Scientist: The target is a DUF2589 domain-containing protein from Paenibacillus: MFDPTIFDNLKVVLEGCLYDQDADGEAAVTRREDLLDLAGMGRTFRMEMRLPDSPVSAVIQLSAALPDFAAELRGIRLAGMKPGAALEIAYRMPESPADARTDAASELLAKLWGDEDAELLQERTQRSSGGSETSRTFRFIVRFRQKMDESHLEELGPLAEHLIASLKAVEEVWHSPK

The starting antibody Fv, numbered sequentially along each chain, is: VH: QVQLQESGPGLVKPSETLSLTCTVSGGSISSSIYNWGWIRQPPGKGLEWIGSISHSGSTYYNPSLKSRVTISVDTSKNQFSLKMNSMTAADTAVYYCARTFIRFHLGFGRLSLSDVDYWGQGTLVTVSS VL: QSALTQPPSVSGAPGQRVAISCTGSSANIGAVNSVHWYQQLPRTAPKLLIYGNKYRSSGVPDRFSGSQSGTSASLVITGLQPEDEADYFCQSYDSSTKALVFGTGTKVTVL

Predicted structure:
Amino acid sequence: MFDPTIFDNLKVVLEGCLYDQDADGEAAVTRREDLLDLAGMGRTFRMEMRLPDSPVSAVIQLSAALPDFAAELRGIRLAGMKPGAALEIAYRMPESPADARTDAASELLAKLWGDEDAELLQERTQRSSGGSETSRTFRFIVRFRQKMDESHLEELGPLAEHLIASLKAVEEVWHSPK
Amino acid sequence: QVQLQESGPGLVKPSETLSLTCTVSGGSISSSIYNWGWIRQPPGKGLEWIGSISHSGSTYYNPSLKSRVTISVDTSKNQFSLKMNSMTAADTAVYYCARTFIRFHLGFGRLSLSDVDYWGQGTLVTVSS
Amino acid sequence: QSALTQPPSVSGAPGQRVAISCTGSSANIGAVNSVHWYQQLPRTAPKLLIYGNKYRSSGVPDRFSGSQSGTSASLVITGLQPEDEADYFCQSYDSSTKALVFGTGTKVTVL
């Protein structure tokens, strides 16, 4: 009976680092999910961090799938595959900013996380009811190219601190009047 | 818009201490993605980084100047300061305050200083008897 | 001294291409240490031109481009304009000293 340990070790340390940020008053944990996809044999861990009284949030996500777990259990590195967890960060805000704010936030995130290290994506969601627009949200997604494994455990503290710092910076850019 | 403004004396006597202050406006010095620092340029010469400080007081110094330099931060005033002891004529320069990004490098386990995106106008400091 | 090495000057006629090199060491240019470029017009503060080896700062014309290979970086100005006459500095972070380092500077002259 084996549960892959890479995902669990990363999850426990990351969760602890983020709760430390909450305990220090830097940001609040507003959502936590630990999901199992039975059909795909995948696992996803998410934590949402939010500044006090802010409409902006950051969600950090670890995910792993069956190939990652199988490679870990066999102790084998397959060609083009490494055992570990995929890392993704998403910033969410409920508004329709001018293009200049979108460009500024994109530049900021590329500097903070490294465009070489991560793919940056933008996602716009519009909802309507009864023929009227009821909401519009915007997301910046930072999708890291490298999977995390146990060699990154010491990086999780600095990662958590930088996440909160970046959330504050994104909020400043998004609410700044030009 | 973030703006940086240097203030302090333009003339310093040899062996005395230079004291400069940078006031940050249009943004918060408490932002932890930046370090706040000082760069100087002797007339007609290149740029020399002096050092920087985080909002929490962690410092980075140019090793060649470290023994004479103190950088401090006052988050309540949105200011940071430079003190440089034992000034000589060789220290005559334009002094700039500056904002420097901090970057995270996944896979290398480090935060590091990156680019300088905002500069003050600079203030000339002359060291003369 | 841990300055990055740049040629002291380069020149070109309007419309031509000029390139400025920036040479360092494995401690300050390469793997994790990006190179940034600044333009300093006469009697003004430096202005960020290129960050992260190749990305133009907001408002910088397309004729400015940057690249990095090994322990060297390069700034290229195509379609040289009279207003490009300035001093240009590269900058990186030196991992061994934990310090920012600037290049020695290059004066670009438009003939």

Colleague: All structures and outcomes here are computed predictions, with no experimental confirmation.

Scientist: The first round combines heavy I102S, F104I and G107N with light Y51R. Heavy F104 sits against target W113, P158, L159 and H162, heavy G107 hydrogen-bonds to target E155, and light Y51 meets target E107 and K111. Is binding lost?

Colleague: Yes, predicted binding declines sharply, with no reliable pose. Losing aromatic packing may contribute, though no substitution is isolated. The starting design remains the current lead.

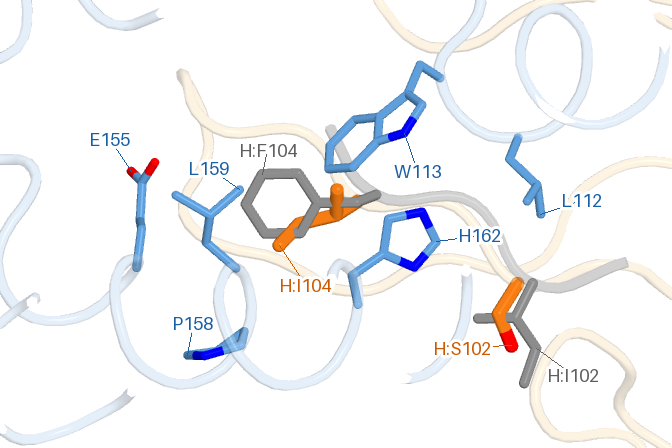
Heavy F104I and I102S, old side chains gray and new orange, with target L112, W113, E155, P158, L159 and H162 in blue. The close-ups each come from a single predicted structure, whose polar contacts are dashed; the text goes by what most predictions agree on, which may be fewer bonds.

Scientist: Next come heavy F101V, R103L and H105R with light K54R. Heavy F101 covers target L108, K111 and L112, heavy R103 pairs with target E116 and D117, and heavy H105 grazes target D117. Is binding better, or not?

Colleague: Better, the prediction says, and this becomes the current lead. Heavy L103 meets target W113, heavy R105 takes over the salt bridge to target D117, and heavy V101 keeps target K111. That division of hydrophobic and charged roles may fit better.

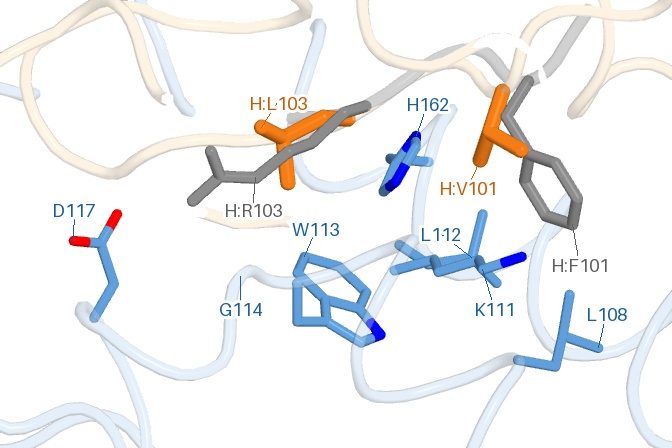
Heavy R103L and F101V near target L108, K111, L112, W113 and D117.

Scientist: Heavy G109 has no stable contact, while light R54 and S58 skim target E116 and E107, respectively. Does heavy G109K with light R54Y and S58K improve binding?

Colleague: No, it's predicted to be roughly neutral, so none is kept. Heavy K109 forms a salt bridge with target E154, but such pairs may gain little when water competes.

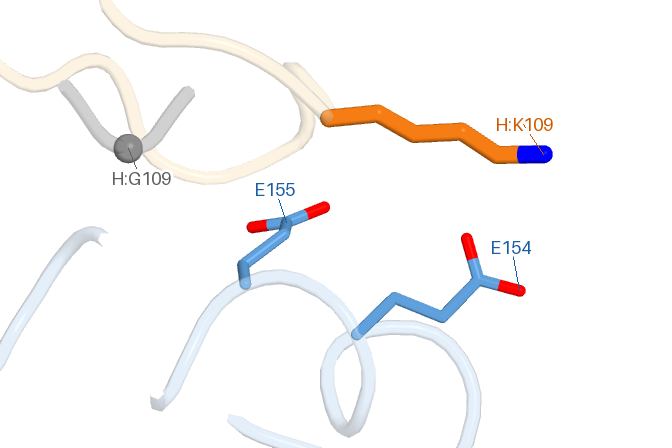
Heavy G109K near target E154 and E155, with the old binder overlaid on the new pose.

Scientist: The heavy G107 backbone bonds to target E155, and heavy D117 brushes target K111. Do heavy G107K and D117Q impair binding?

Colleague: Yes, modelled binding is impaired, and both are dropped. Heavy K107 only grazes target H152 and E155, and the backbone bond shifts to heavy G109. The loop may need glycine's flexibility at heavy 107.

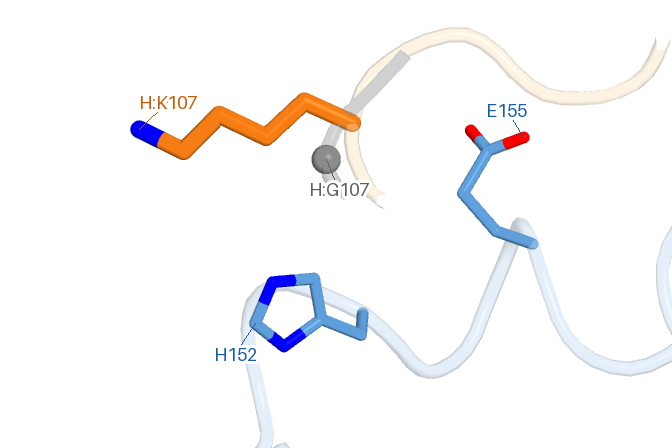
Heavy G107K beside target H152 and E155.

Scientist: Take heavy Y34K, L106F and R110N with light N53E. In order, the old residues touch target L108 faintly, M148 and H152, P158, and E116. Is binding lost?

Colleague: Yes, predicted binding falls steeply, and no dependable pose emerges. Light E53 might repel target E116, but the cause is unresolved.

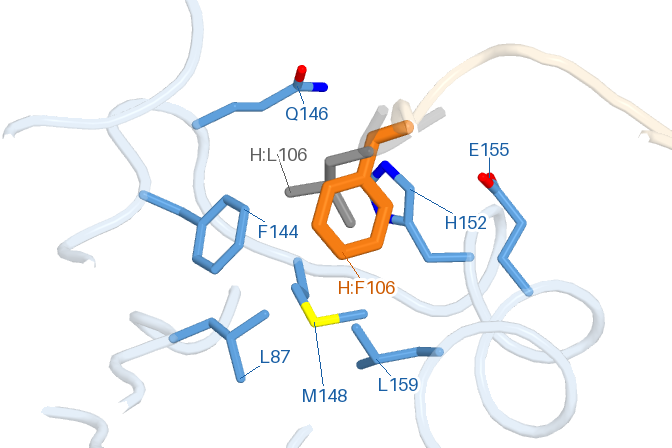
Heavy L106F among target L87, F144, Q146, M148 and H152.

Scientist: Heavy I33 rests on target L112 and A165, and heavy L106 on target M148 and H152. Is binding better after heavy I33T and L106M with light G52S and S57E, or not?

Colleague: Not better; it's predicted to be about the same, so the current lead stands. Heavy M106 also reaches target L87, F144 and Q146, and light E57 pairs with target K111. Packing lost at target W113 and P158 may offset those gains.

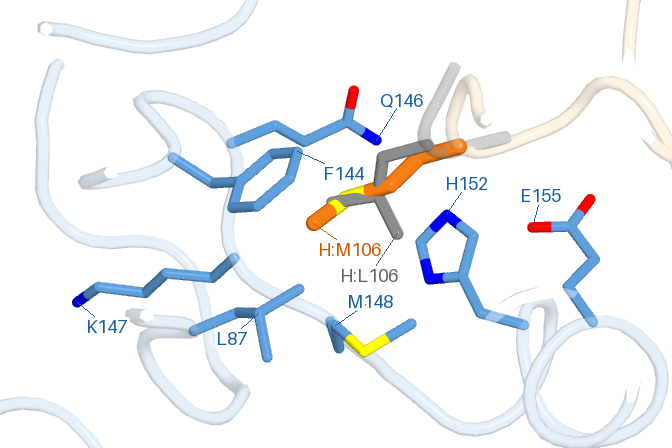
Heavy L106M among target L87, F144, Q146, M148 and H152.

Scientist: Neither heavy S56 nor light V32 consistently touches the target. Do heavy S56R and light V32G improve binding?

Colleague: Yes, computed binding improves, and both join the current lead. Heavy R56 makes a salt bridge with target E26, and heavy F104 adds target F144 and E155. Light G32 still makes no stable contact, so the arginine seems the likelier contributor, though it isn't tested alone.

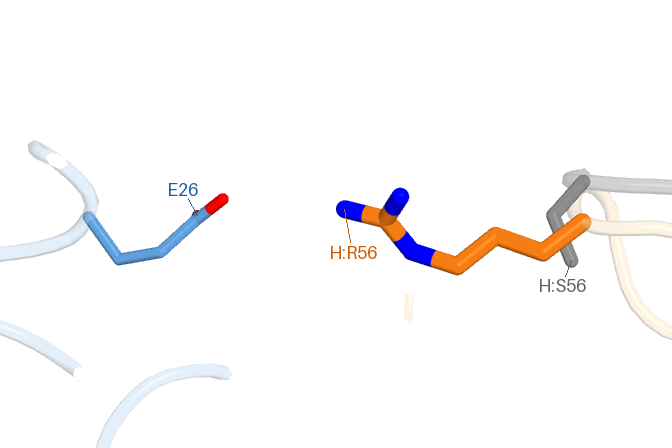
Heavy S56R beside target E26.

Scientist: Now heavy L103Y and G107L with light R54L. Heavy L103 lies against target L112 and W113, heavy G107 bonds to target E155, and light R54 now pairs with target D115 and E116. Do these impair binding?

Colleague: Yes, severely, in the prediction. Heavy Y103 hydrogen-bonds to target E116 but leaves target W113. The light R54 salt bridges disappear, as do the backbone bonds from heavy 107–109 to target E155, suggesting a disturbed loop.

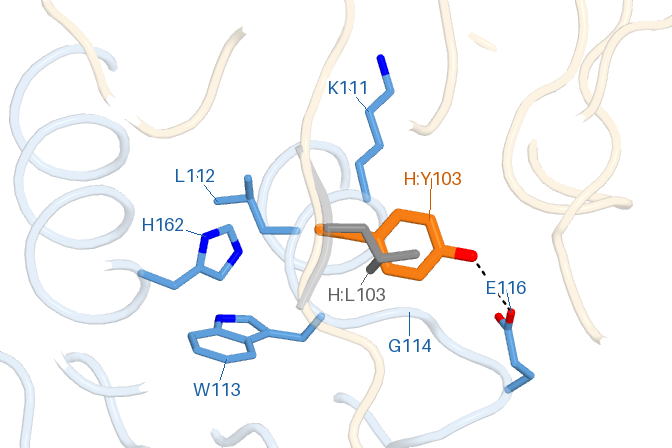
Heavy L103Y near target L112, W113, G114 and E116.

Scientist: Heavy R105 pairs with target D117, and the heavy G109 backbone bonds to target E155. Is binding lost with heavy R105Y and G109A?

Colleague: Yes, expected binding declines greatly, without a trustworthy pose. Since heavy 109 tolerates lysine in an earlier round, the missing arginine is the stronger suspect.

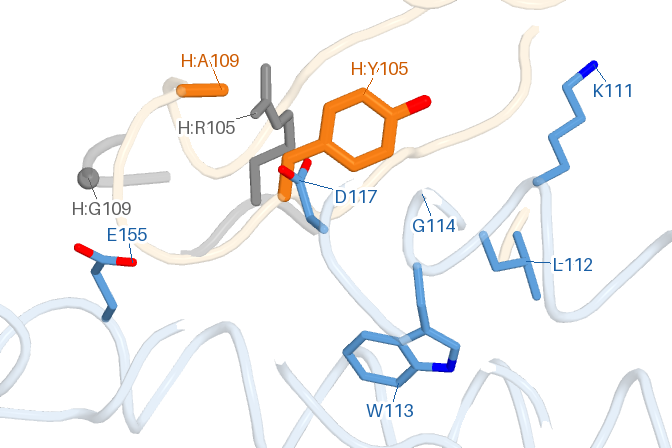
Heavy R105Y and G109A near target W113, D117 and E155.

Scientist: Consider heavy F104L, R105Y, F108Y and D115G. In order, the old residues engage the target's W113 patch, D117, E155 and K111. Is binding better, or not?

Colleague: Not. It's predicted to be far worse, and the antibody can't be placed reliably. Removing a ring and salt bridges together probably costs too much.

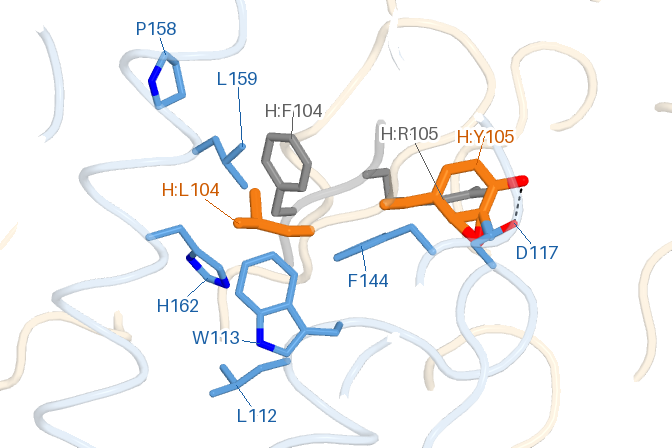
Heavy F104L and R105Y near target W113, D117, F144 and H162.

Scientist: Heavy S32 touches target A165, heavy I102 target H162, and light Y55 target D115, while heavy F104 bonds backbone to backbone with target L112. Do heavy S32A, I102K and F104P with light Y55F improve binding?

Colleague: No, they make predicted binding much worse and leave the pose uncertain. Proline lacks both the aromatic ring and a backbone NH, which could be part of it.

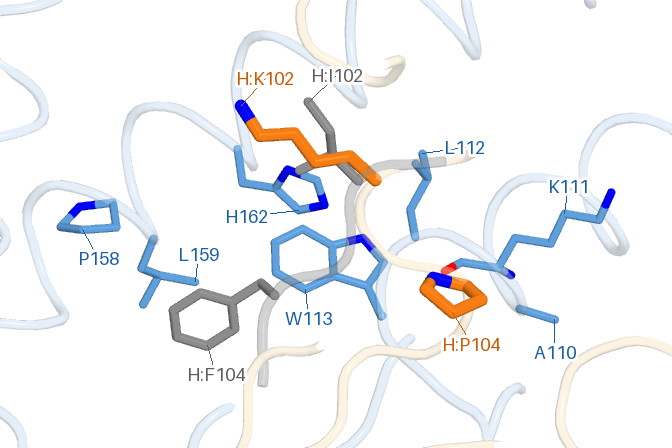
Heavy F104P and I102K, overlaid on the earlier pose, near target L112, W113 and H162.

Scientist: Heavy F104 nestles among target W113, F144, E155, L159 and H162, and heavy D117 just reaches target K111. Do heavy F104L and D117E impair binding?

Colleague: Yes, modelled binding is badly impaired, although heavy E117 gains a salt bridge to target K111. Heavy L104 loses target F144, E155 and the backbone bond to target L112. Leucine seems too small to replace the ring.

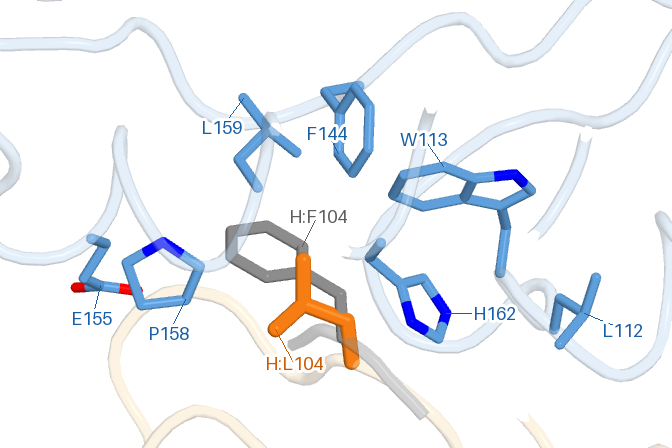
Heavy F104L among target L112, W113, F144, E155, L159 and H162.

Scientist: Heavy I33 lies on target L112, A165 and A169, heavy F104 fills its usual patch, and light Y55 hydrogen-bonds to target D115. Is binding lost with heavy I33D and F104L plus light Y55F?

Colleague: Yes, predicted binding drops a long way, with no credible pose. Besides the lost ring, aspartate would probably sit poorly on that nonpolar surface.

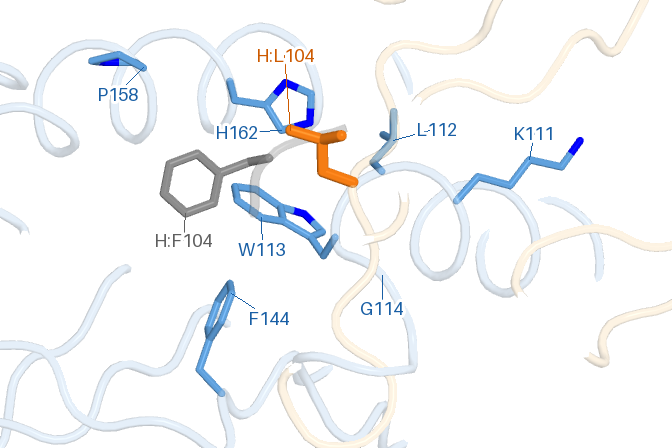
Heavy F104L, overlaid on the earlier pose, near target L112, W113, F144 and H162.

Scientist: Heavy R105 holds target D117, while light S57 has no regular partner. Is binding better after heavy R105K and light S57D, or not?

Colleague: Not. Computed binding is far worse. Heavy K105 keeps the salt bridge, though heavy F104 slips from target F144 and E155. Arginine's broader head may position the loop, but the contacts don't fully explain so large a fall.

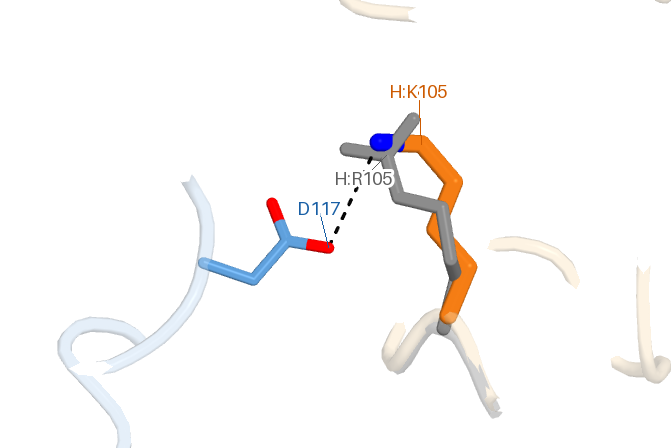
Heavy R105K beside target D117.

Scientist: What about heavy I102V, F104V and G107D with light R54S? In order, the old residues meet the target's H162, W113 patch, E155, and D115 and E116. Do they improve binding?

Colleague: No, they make expected binding far worse, and no pose is convincing. Valine may underfill the patch, and heavy D107 may repel target E155.

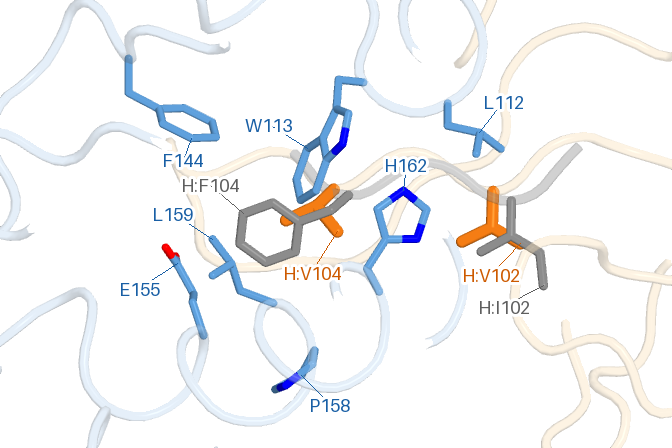
Heavy F104V and I102V near target W113, F144, E155 and H162.

Scientist: Heavy R56 and R105 pair with target E26 and D117, respectively. Do the reversions heavy R56S and R105H impair binding?

Colleague: Yes, predicted binding is greatly impaired, so both arginines stay. The bridge to target E26 vanishes, and heavy H105 offers target D117 only a hydrogen bond. At least one arginine appears important.

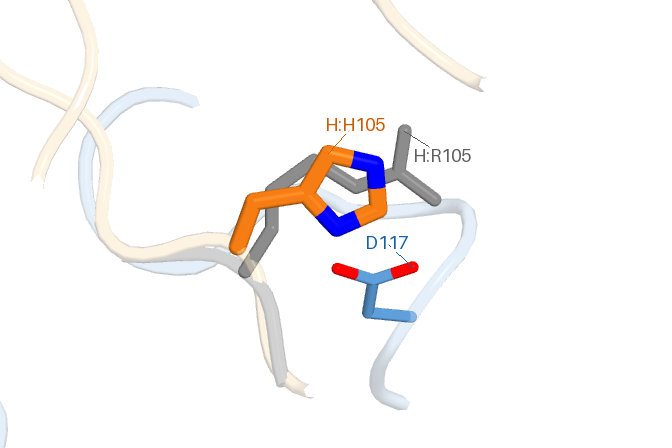
Heavy R105H beside target D117.

Scientist: Heavy I33 covers target L112, A165 and A169, heavy L103 meets target L112 and W113, and heavy D115 pairs with target K111. Is binding lost with heavy I33V, L103V and D115E?

Colleague: No, predicted binding is gained, and all are kept. Heavy V33 retains its partners, heavy V103 keeps target W113, and heavy E115 rests against target K111 without the salt bridge. Heavy R105 now also pairs with target E116, so the loop may settle better, though no single substitution can be credited.

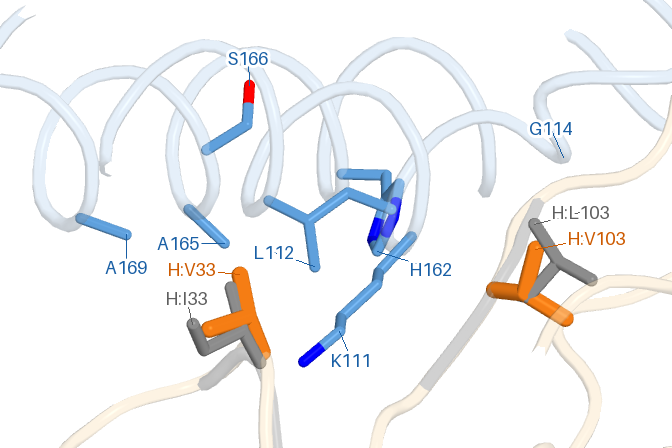
Heavy I33V and L103V near target L112, H162, A165 and A169.

Scientist: Which design is best overall?

Colleague: That one, predicted to bind far better than the start. It carries heavy I33V, S56R, F101V, R103V, H105R and D115E with light V32G and K54R: VH: QVQLQESGPGLVKPSETLSLTCTVSGGSISSSVYNWGWIRQPPGKGLEWIGSISHRGSTYYNPSLKSRVTISVDTSKNQFSLKMNSMTAADTAVYYCARTVIVFRLGFGRLSLSEVDYWGQGTLVTVSS VL: QSALTQPPSVSGAPGQRVAISCTGSSANIGAGNSVHWYQQLPRTAPKLLIYGNRYRSSGVPDRFSGSQSGTSASLVITGLQPEDEADYFCQSYDSSTKALVFGTGTKVTVL

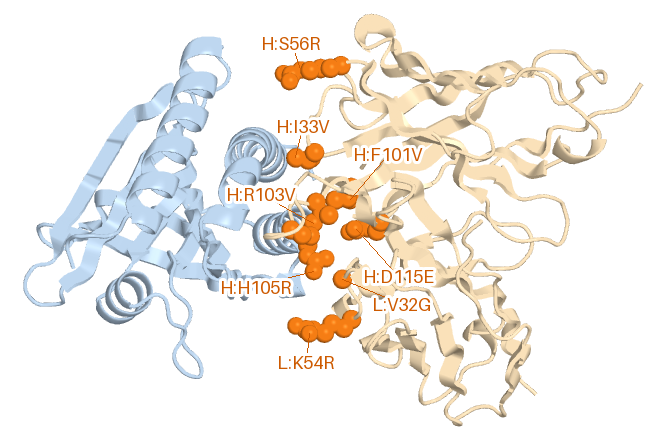
The final complex, target pale blue and binder pale orange, with side chains that differ from the start as orange spheres.

Scientist: So what does this target want from a binder?

Colleague: The predictions favor phenylalanine at heavy 104, against target W113, F144, L159 and H162. Around it they favor modest hydrophobic side chains at heavy 33, 101 and 103, leucine or perhaps methionine at heavy 106, and glycine at heavy 107, where the loop backbone bonds to target E155. Arginine suits heavy 105, facing target E116 and D117, and heavy 56, facing target E26, while acidic residues at heavy 115 and 117 flank target K111.

They disfavor shrinking heavy F104, adding a side chain at heavy 107, or replacing heavy R105, even with lysine, though each of these lessons rests on substitutions made in combination.